Student: The target is a polyketide cyclase from Alphaproteobacteria, and the binder is a nanobody, a single antibody domain of 121 residues. Both chains are numbered sequentially from their first residue.
Target sequence: MSKDTDLTLERTLNAPRDLVWRAWTTPEHLRKWWAPKPYETTEVEMDLRPGGKFRARMIGPDDFDTGDKGEGCFLEIVEGEKIVWTTALAGGWRPNAPDGEECGGLIFTAVLTFSDAGDGRTHYRVLAMHTTPEGAKAHADMGFHEGWGTCADQLGEVAATLKG
Starting nanobody: QVQLVESGGGLVQPGGSLRLSCAASGIKLSKYTVGWYRQAPGKQRELVARSYGGGSTYYADSVKGRFTISRDNDKSTVYLQMNSLKPEDTAVYYCNINRLFMFYSDDKESWGQGTQVTVSS

A model of the two together, with the target as the first chain:
């Protein structure tokens, strides 16, 4: 079914799709959930359009700090339904270094989909596509399922706090 | 302070082997991604091999099947076993460590002073 270059994550979030979308696409909300605690997101730069810059600064225990690194690029936005972004490019479609040094040694494209799950809930799916099986395995070893999974749970929590 | 000291370089004939060591002090190596880079005169530094904290490894195509990265977390030491050495492997080899989390890396990384490997033709 899935390629050995791909990692997937699914969640049913206890918030309506429009609120999950808003929590994802509003920088002030995104910084509340984008890092699994005890890590924190301190800066968010989000130009939500094809070719737009996407960067978040993360700090954590023992003075972990990503600084100016981590810039990626949005590829596709379908309002309320789909976000595609990549670590291969910086804003303006500019190539990042091919060794992935900008983003932890990883080159991947993430496809995120949002759909209604009934009863005011959202089906949230992440597909992370890597250039090689080794890249996917490295991402998994760096905590894809735990990290992205915790962040998805936090997304649902933040979305549930939002009101019209 | 993190300090990295490379050793094990030297002069070797083509086809020979060397084992590089990198002693890391001041850290718990198991929490870090470790790598070996090399730089030949007049060229940019290039990644040769990397060992992620979860056990995954990476090798540049030019060294696959010939080089093996390993680590001993209890001794805080990183190794690079280099077999079937070629004149093209001549370079200064540097040890590097960094903390990676998810797809992010710490902006603070540590480098050793390097150890010379010369493969005489």
């Amino acid at each position: 079914m899935s390629k050995d270059t791909d990692l997937t994550l699914e969640r049913t979030l206890n918030a309506p799709r429009d609120l999950v979308w808003r929590a994802w696409t509003t920088p002030e909300h995104l910084r509340k959930w984008w890092a699994p605690k005890p890590y924190e997101t301190t800066e968010v730069e989000m130009d939500l359009r094809p070719g737009g810059k996407f960067r978040a600064r993360m700090i954590g225990p023992d003075d972990f700090d990503t600084g100016d690194k981590g810039e990626g690029c949005f590829l596709e936005i379908v309002e309320g339904e789909k976000i595609v972004w990549t670590t291969a490019l910086a804003g303006g479609w500019r190539p990042n270094a091919p060794d992935g040094e900008e983003c932890g040694g990883l080159i991947f494209t993430a496809v995120l989909t949002f759909s209604d799950a009934g009863d005011g809930r959202t089906h949230y799916r992440v597909l992370a596509m890597h250039t090689t099986p080794e890249g996917a395995k490295a991402h998994a070893d760096m905590g894809f399922h735990e990290g992205w999974g915790t962040c998805a749970d936090q997304l649902g929590e933040v979305a549930a706090t939002l009101k019209g | 302070q993190v300090q990295l000291v490379e050793s094990g370089g030297g002069l070797v004939q083509p086809g020979g082997s060397l084992r590089l060591s990198c002693a890391a002090s001041g850290i718990k190596l198991s929490k870090y991604t470790v790598g070996w880079y090399r730089q030949a005169p007049g060229k940019q530094r290039e990644l040769v091999a990397r060992s992620y904290g979860g056990g995954s490894t990476y090798y540049a195509d030019s060294v696959k099947g010939r080089f093996t990265i390993s680590r001993d977390n209890d001794k805080s030491t990183v190794y690079l076993q280099m077999n079937s050495l070629k004149p093209e492997d001549t370079a200064v080899y540097y040890c590097n460590i960094n903390r990676l989390f998810m797809f992010y890396s710490d902006d603070k990384e540590s480098w050793g002073q390097g150890t010379q490997v010369t493969v005489s033709s």
What does the site look like?

Tutor: It has three parts. One is a greasy, aromatic patch that includes the target's W34, P36, Y39, M58, W85, F108 and W148. Beside it runs a loop rich in acid, D62 to D65, with K69 close by. The third is a helix carrying E134, K137, A138, D141 and M142. In the starting design, the binder's CDR3 covers the first two: F101 and F103 sit in the aromatic patch, while R99 and D106 to K108 line the acidic loop. CDR2 reaches the helix. Both the structures and the outcomes we discuss are computed by a model, not measured in a lab.

Student: Start with R99K/D106R, both in CDR3. Is this mutant predicted to strengthen or weaken binding to the target?

Tutor: Neither; predicted binding stays about the same, so the start remains the baseline. R99 hydrogen-bonds to the backbone of the target's P61 and D62, while K99 forms a salt bridge with D62. D106 packs on F64, and R106 still does, adding a bond to D62's backbone. K108 loses its bond to D63's backbone. Keeping a positive charge at 99, next to an acidic loop, probably helps the mutant hold.

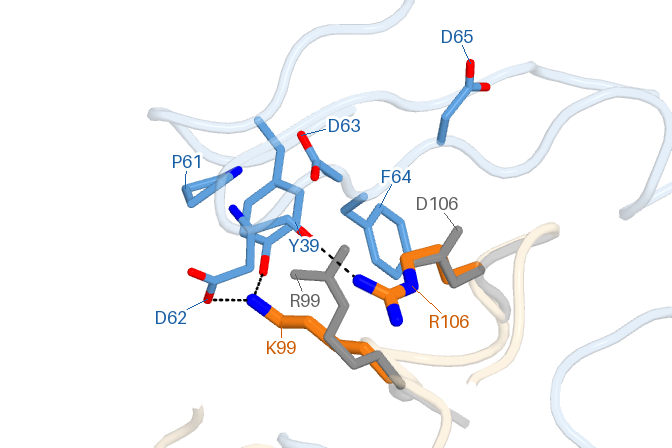
Close-up of R99K/D106R near the target's D62, D63 and F64, with the old side chains gray, the new ones orange and the target's residues blue. In every panel, a dashed line is a polar contact in that particular model; the text counts only contacts that most of the models share.

Student: I'm tempted to drop S105Q/D106L from the panel. Would that mean missing a better binder?

Tutor: No, drop it; predicted binding falls steeply. In the baseline, S105 hydrogen-bonds to the target's K69, and D106 packs on F64 while its backbone bonds to K69. The model can't settle on a placement for the mutant, so there are no new contacts to read. Losing the charged side chain at 106 may contribute, but the two mutations can't be separated here.

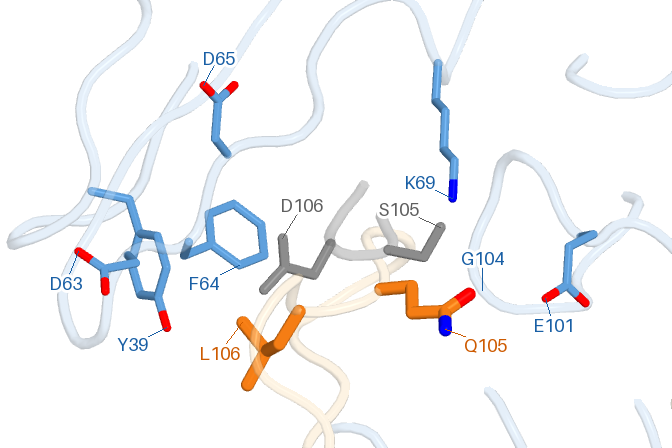
Close-up of S105Q/D106L, with the target's F64, K69 and G104 among the residues drawn.

Student: Next is L100M/D107K. Is the nanobody a worse binder with it than the baseline is?

Tutor: No, it is predicted to bind better, and both mutations carry forward into a new baseline. D107 sits close to the target's D65, and two negative charges repel. K107 forms a salt bridge with D65 instead, which plausibly helps, although it also lies near the positive R57. M100 makes only light contact around G105 and M142, where L100 packed on G104 and M142. Nothing here isolates either mutation.

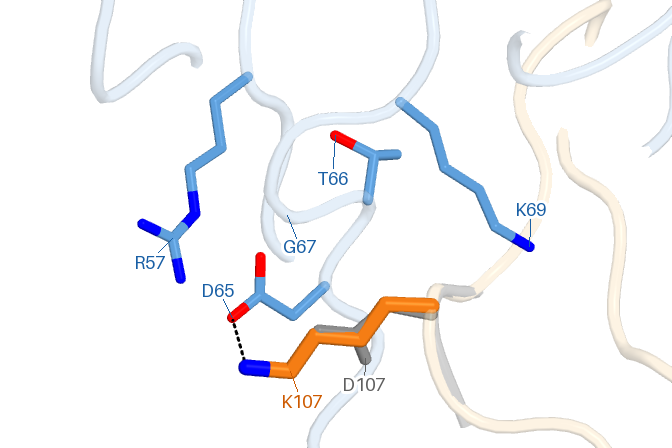
Close-up of D107K, with the target's R57, D65 and G67 among the residues drawn.

Student: Tell me if F103G, in the middle of CDR3, compromises binding.

Tutor: It doesn't, by the model's estimate; binding is about level and the baseline stays put. That is surprising, because F103 packs on the target's W85, F108, H139 and W148, whereas G103 has no side chain and only grazes G104, L106, H139 and M142. The contacts don't explain why so little changes.

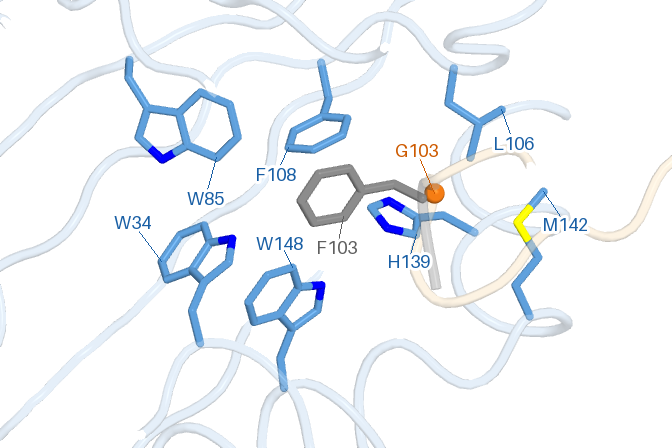
Close-up of F103G, with the target's W85, F108 and W148 among the residues drawn.

Student: Is binding preserved, improved or reduced following G53R in CDR2?

Tutor: Improved, according to the prediction, so R53 joins the baseline. G53 has no steady contact with the target. The arginine side chain is long and polar, and it hydrogen-bonds to the backbone of M142 on the helix. That new reach is the likely reason. Elsewhere, Y52 now packs on G105, N98 bonds to E101, and F103 adds W34 to its packing.

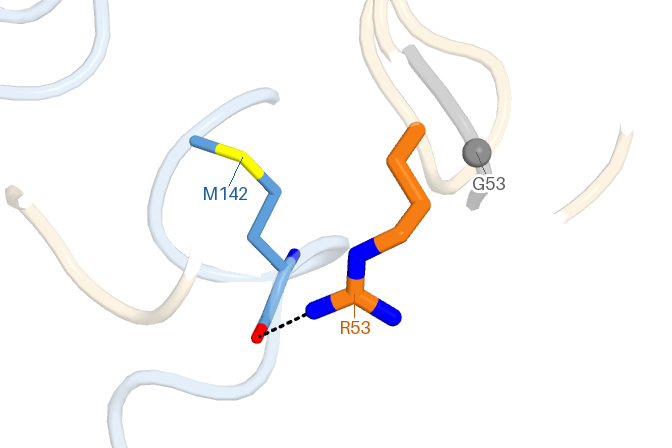
Close-up of G53R beside the target's M142.

Student: Would you be able to tell me whether R99N/F103G damages the interface?

Tutor: Yes, predicted binding suffers, and the baseline is unchanged. N99 keeps its packing on the target's F64 but loses R99's bonds to the backbone of D62 and D63. G103 gives up the aromatic packing on W34, W85, F108 and W148. R50 also loses its bond to D99's backbone, and a new salt bridge from E109 to K69 doesn't make up the difference. Asparagine is shorter and uncharged, so either mutation could be responsible.

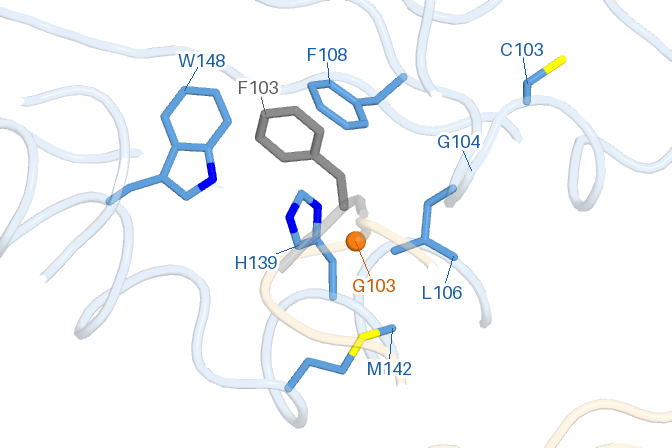
Close-up of F103G from the R99N/F103G mutant, with the target's L106, F108 and W148 among the residues drawn.

Student: Then take F103G alone, on this newer baseline. Is it predicted to strengthen or weaken binding?

Tutor: To weaken it, so F103 stays. The aromatic packing goes again, and G103's backbone now pairs with the target's L106 instead of G104. Y52 shifts from G105 to L106, and R50 loses D99. Losing a large aromatic side chain from an aromatic patch is a reasonable explanation, but the same mutation was about neutral before R53 arrived, so its cost seems to depend on the rest of the design.

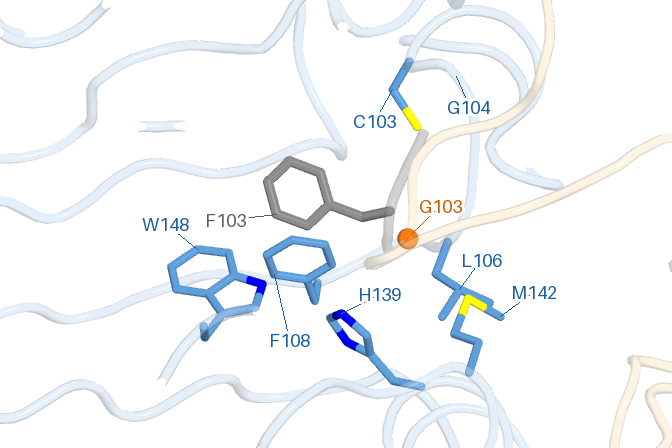
Close-up of F103G on the baseline carrying R53, with the target's G104, L106 and F108 among the residues drawn.

Student: I'm inclined to leave out R99K/K107S. Would I be missing a better binder?

Tutor: No, it is expected to bind about the same, and the baseline stands. K99 still packs on the target's F64 and bonds to D62's backbone. S107 gives up the salt bridge with D65, but keeps the backbone pairing there and adds a side-chain bond to D65's backbone. Those remaining polar links may be enough to hold the loop.

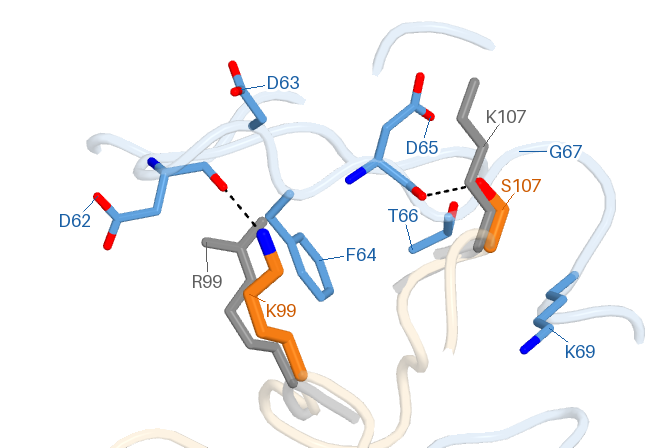
Close-up of R99K/K107S, with the target's D62, F64 and D65 among the residues drawn.

Student: Does M100Q/D106L make a worse binder than the baseline?

Tutor: Yes, much worse in the prediction, so neither mutation is kept. M100 packs on the target's G104 and G105, and D106 on F64. Once more the model finds no reliable placement for the mutant. D106L has now been present in two such failures, each time with a partner, which fits a need for charge at 106 without proving it.

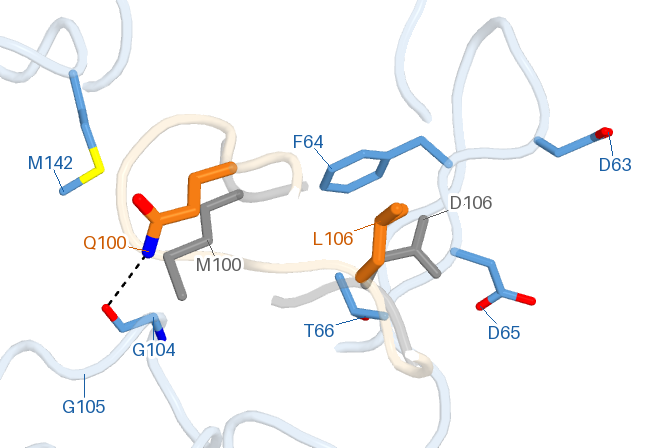
Close-up of M100Q/D106L, with the target's F64, G104 and M142 among the residues drawn.

Student: Tell me if F101L compromises binding. It looks like a mild change.

Tutor: Yes, binding is predicted to be compromised, and F101 stays. L101 packs on the same four target residues, P36, Y39, M58 and F64. However, leucine is smaller and has no aromatic ring, so it probably fills the spot less well. Three polar contacts also disappear: Y37 and R50 to D99, and N98 to E101.

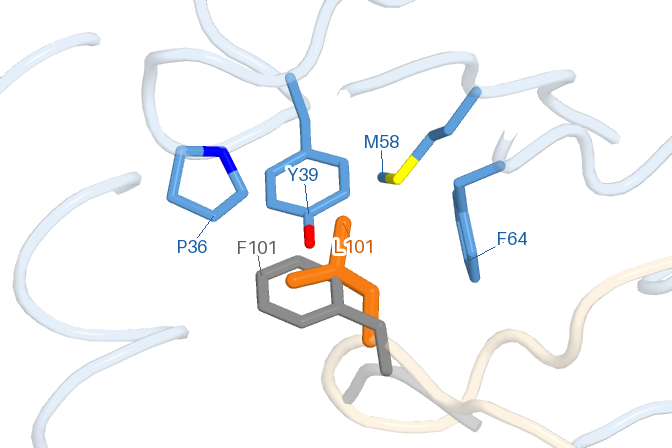
Close-up of F101L with the target's P36, Y39, M58 and F64.

Student: What about going larger, with R50Y/F101W? Is binding preserved, improved or reduced?

Tutor: Strongly reduced, in the model's view, and the baseline holds. Y50 packs on the target's G104 but loses R50's bonds to the backbone of D99 and G105. W101 keeps P36, Y39 and F64 but loses M58. Tryptophan may simply be too bulky there, though R50Y could account for some or all of the drop.

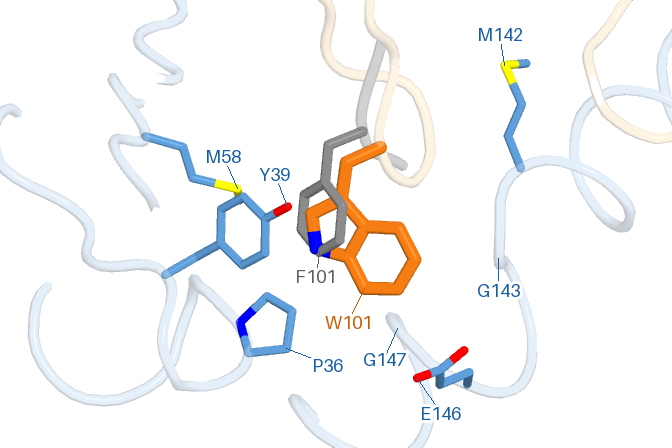
Close-up of F101W from the R50Y/F101W mutant, with the target's P36, Y39 and M58 among the residues drawn.

Student: Does K28I/S56A, in CDR1 and CDR2, damage the interface?

Tutor: No, it likely benefits binding, and both mutations enter the baseline. Residue 28 has no steady target contact before or after. S56 hydrogen-bonds to the target's D141 and packs on A138; A56 drops that bond and packs on K137 and A138. Small, nonpolar alanine may suit that spot on the helix. T57's backbone also gains E134, and M102 regains its backbone pairing with M142. The gain belongs to the pair, since neither mutation is tested alone.

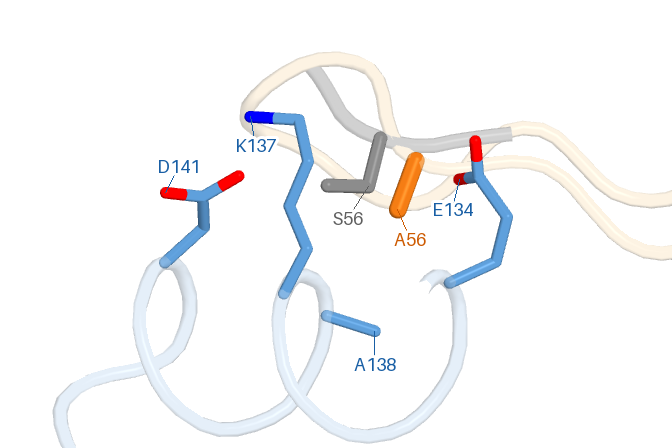
Close-up of S56A, with the target's K137, A138 and D141 among the residues drawn.

Student: And D106V/K108Y: stronger or weaker?

Tutor: Far weaker, the model predicts, so both are left out. V106 still packs on the target's F64, but Y108 has no steady contact where K108 bonded to D63's backbone. New salt bridges, such as R99 to D62, don't rescue it. The loss of charge at 106 and of the bond at 108 are both plausible causes.

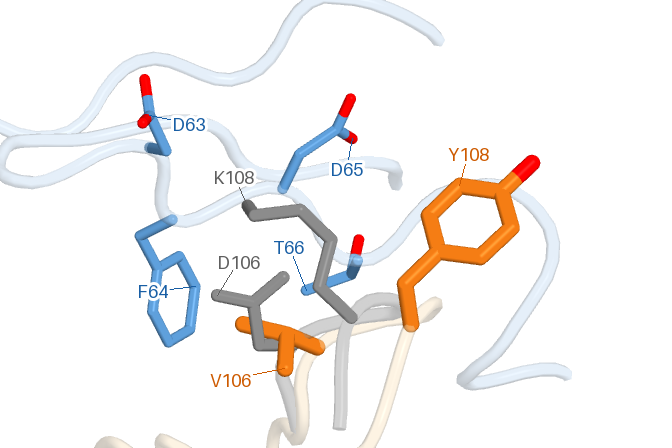
Close-up of D106V/K108Y, with the target's D63, F64 and D65 among the residues drawn.

Student: Should Y104I/S105I come off the panel too?

Tutor: Yes, drop it; predicted binding declines sharply. Y104 hydrogen-bonds to the target's W34 and packs on M58, T66 and G70. I104 still packs on M58 and T66, but isoleucine can't make that side-chain bond, a likely part of the loss. S105 only brushes its surroundings, while I105 packs on K69, C103 and G104. The two effects remain tangled.

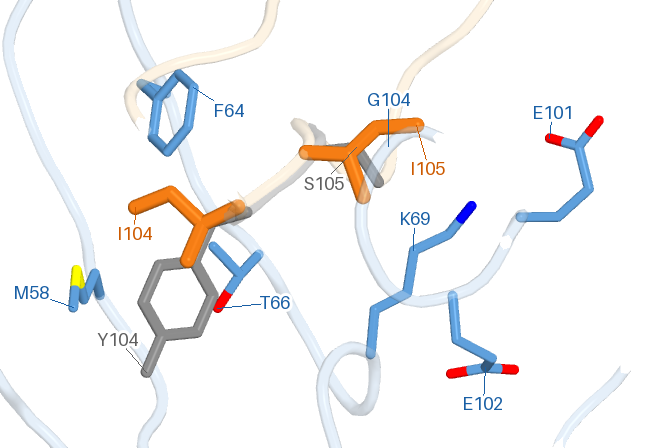
Close-up of Y104I/S105I, with the target's M58, T66 and K69 among the residues drawn.

Student: Is Y58S/S105Q a worse binder than the baseline?

Tutor: Yes, by a wide margin in the prediction, and the baseline survives. Y58, in CDR2, packs on the target's D99, and the much smaller S58 has no steady contact. Q105 packs on G104, but M102 loses its backbone pairing with M142. Either mutation could be to blame.

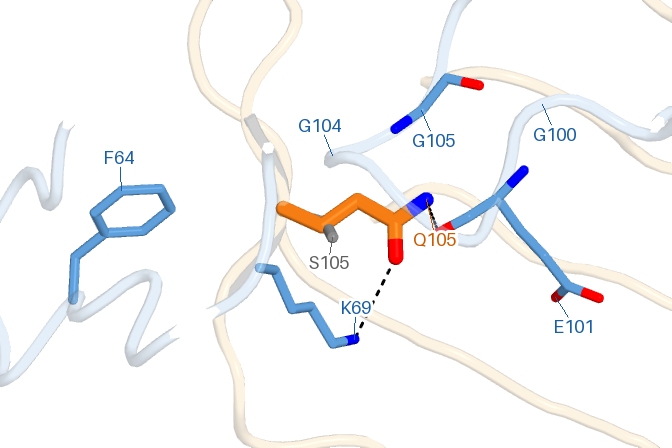
Close-up of S105Q from the Y58S/S105Q mutant, with the target's K69, E101 and G104 among the residues drawn.

Student: D106S finally changes 106 by itself. Does it compromise binding?

Tutor: Yes, severely, according to the model, so D106 stays. S106 still packs on the target's F64 and even gains bonds to D65's backbone and K69, so its own contacts don't explain the fall. R50 does lose D99, and Y52 loses G105. Loss of charge is the simplest guess, as leucine and valine also appear in failed mutants while arginine, paired with R99K, held level.

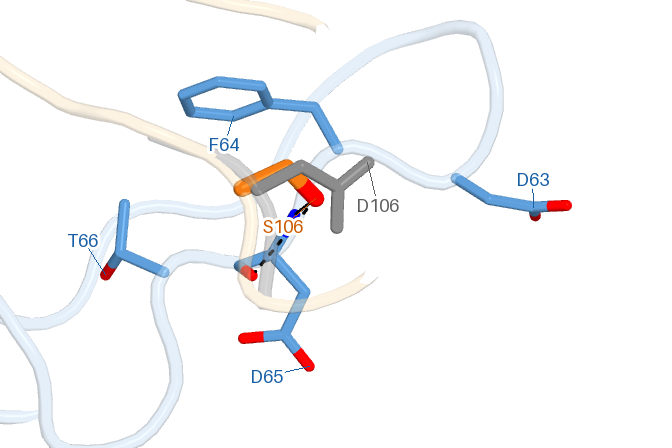
Close-up of D106S, with the target's D63, F64 and D65 among the residues drawn.

Student: Y58F/F101M, then: preserved, improved or reduced?

Tutor: Greatly reduced, again as a prediction, and neither mutation is adopted. F58 loses the packing on the target's D99, just as S58 did. M101 touches the same four residues as F101, but without an aromatic ring, which may matter in this patch. M102's backbone pairing with M142 goes too. The shares can't be divided.

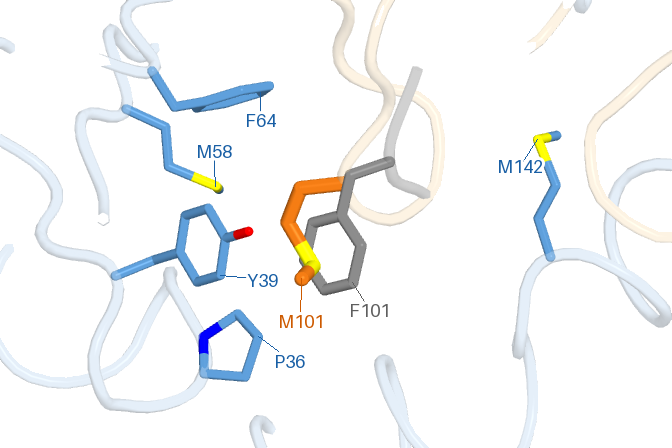
Close-up of F101M from the Y58F/F101M mutant, with the target's P36, Y39 and F64 among the residues drawn.

Student: So which design is best overall?

Tutor: The baseline with K28I, G53R, S56A, L100M and D107K, which is predicted to bind far better than the start.
Final nanobody: QVQLVESGGGLVQPGGSLRLSCAASGIILSKYTVGWYRQAPGKQRELVARSYRGGATYYADSVKGRFTISRDNDKSTVYLQMNSLKPEDTAVYYCNINRMFMFYSDKKESWGQGTQVTVSS

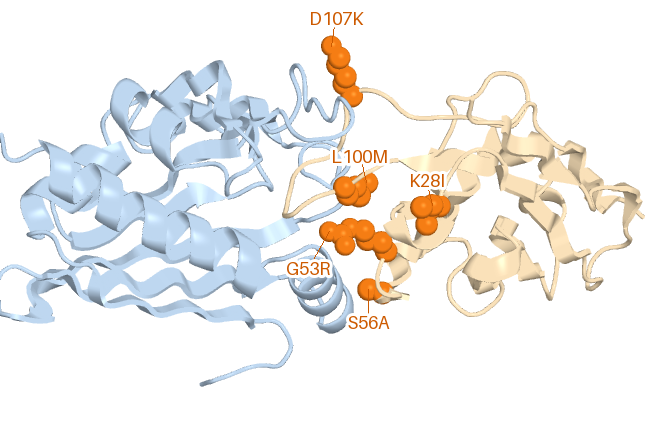
The whole final complex, with the target pale blue, the binder pale orange and the side chains that differ from the start shown as orange spheres.

Student: What does this target want from a binder?

Tutor: The predictions favor aromatic side chains in the greasy patch: F at 101, where L alone is worse and W and M fail in pairs, and F at 103, though G103 was neutral in an earlier background. Y104 seems worth keeping for its bond to W34. Along the acidic loop, they favor a positive side chain at 99, R or K, and K108 for its bond to D63's backbone. K107 removes a charge clash with D65, but S107 also held when paired with R99K. Keep D106, and avoid L, V or S there, even though the contacts don't say why. In CDR2, R53 reaches the helix, small A56 appears to suit K137 and A138, and R50 and Y58 are best left alone near D99, with the caution that A56, R50 and Y58 were only ever changed alongside another residue.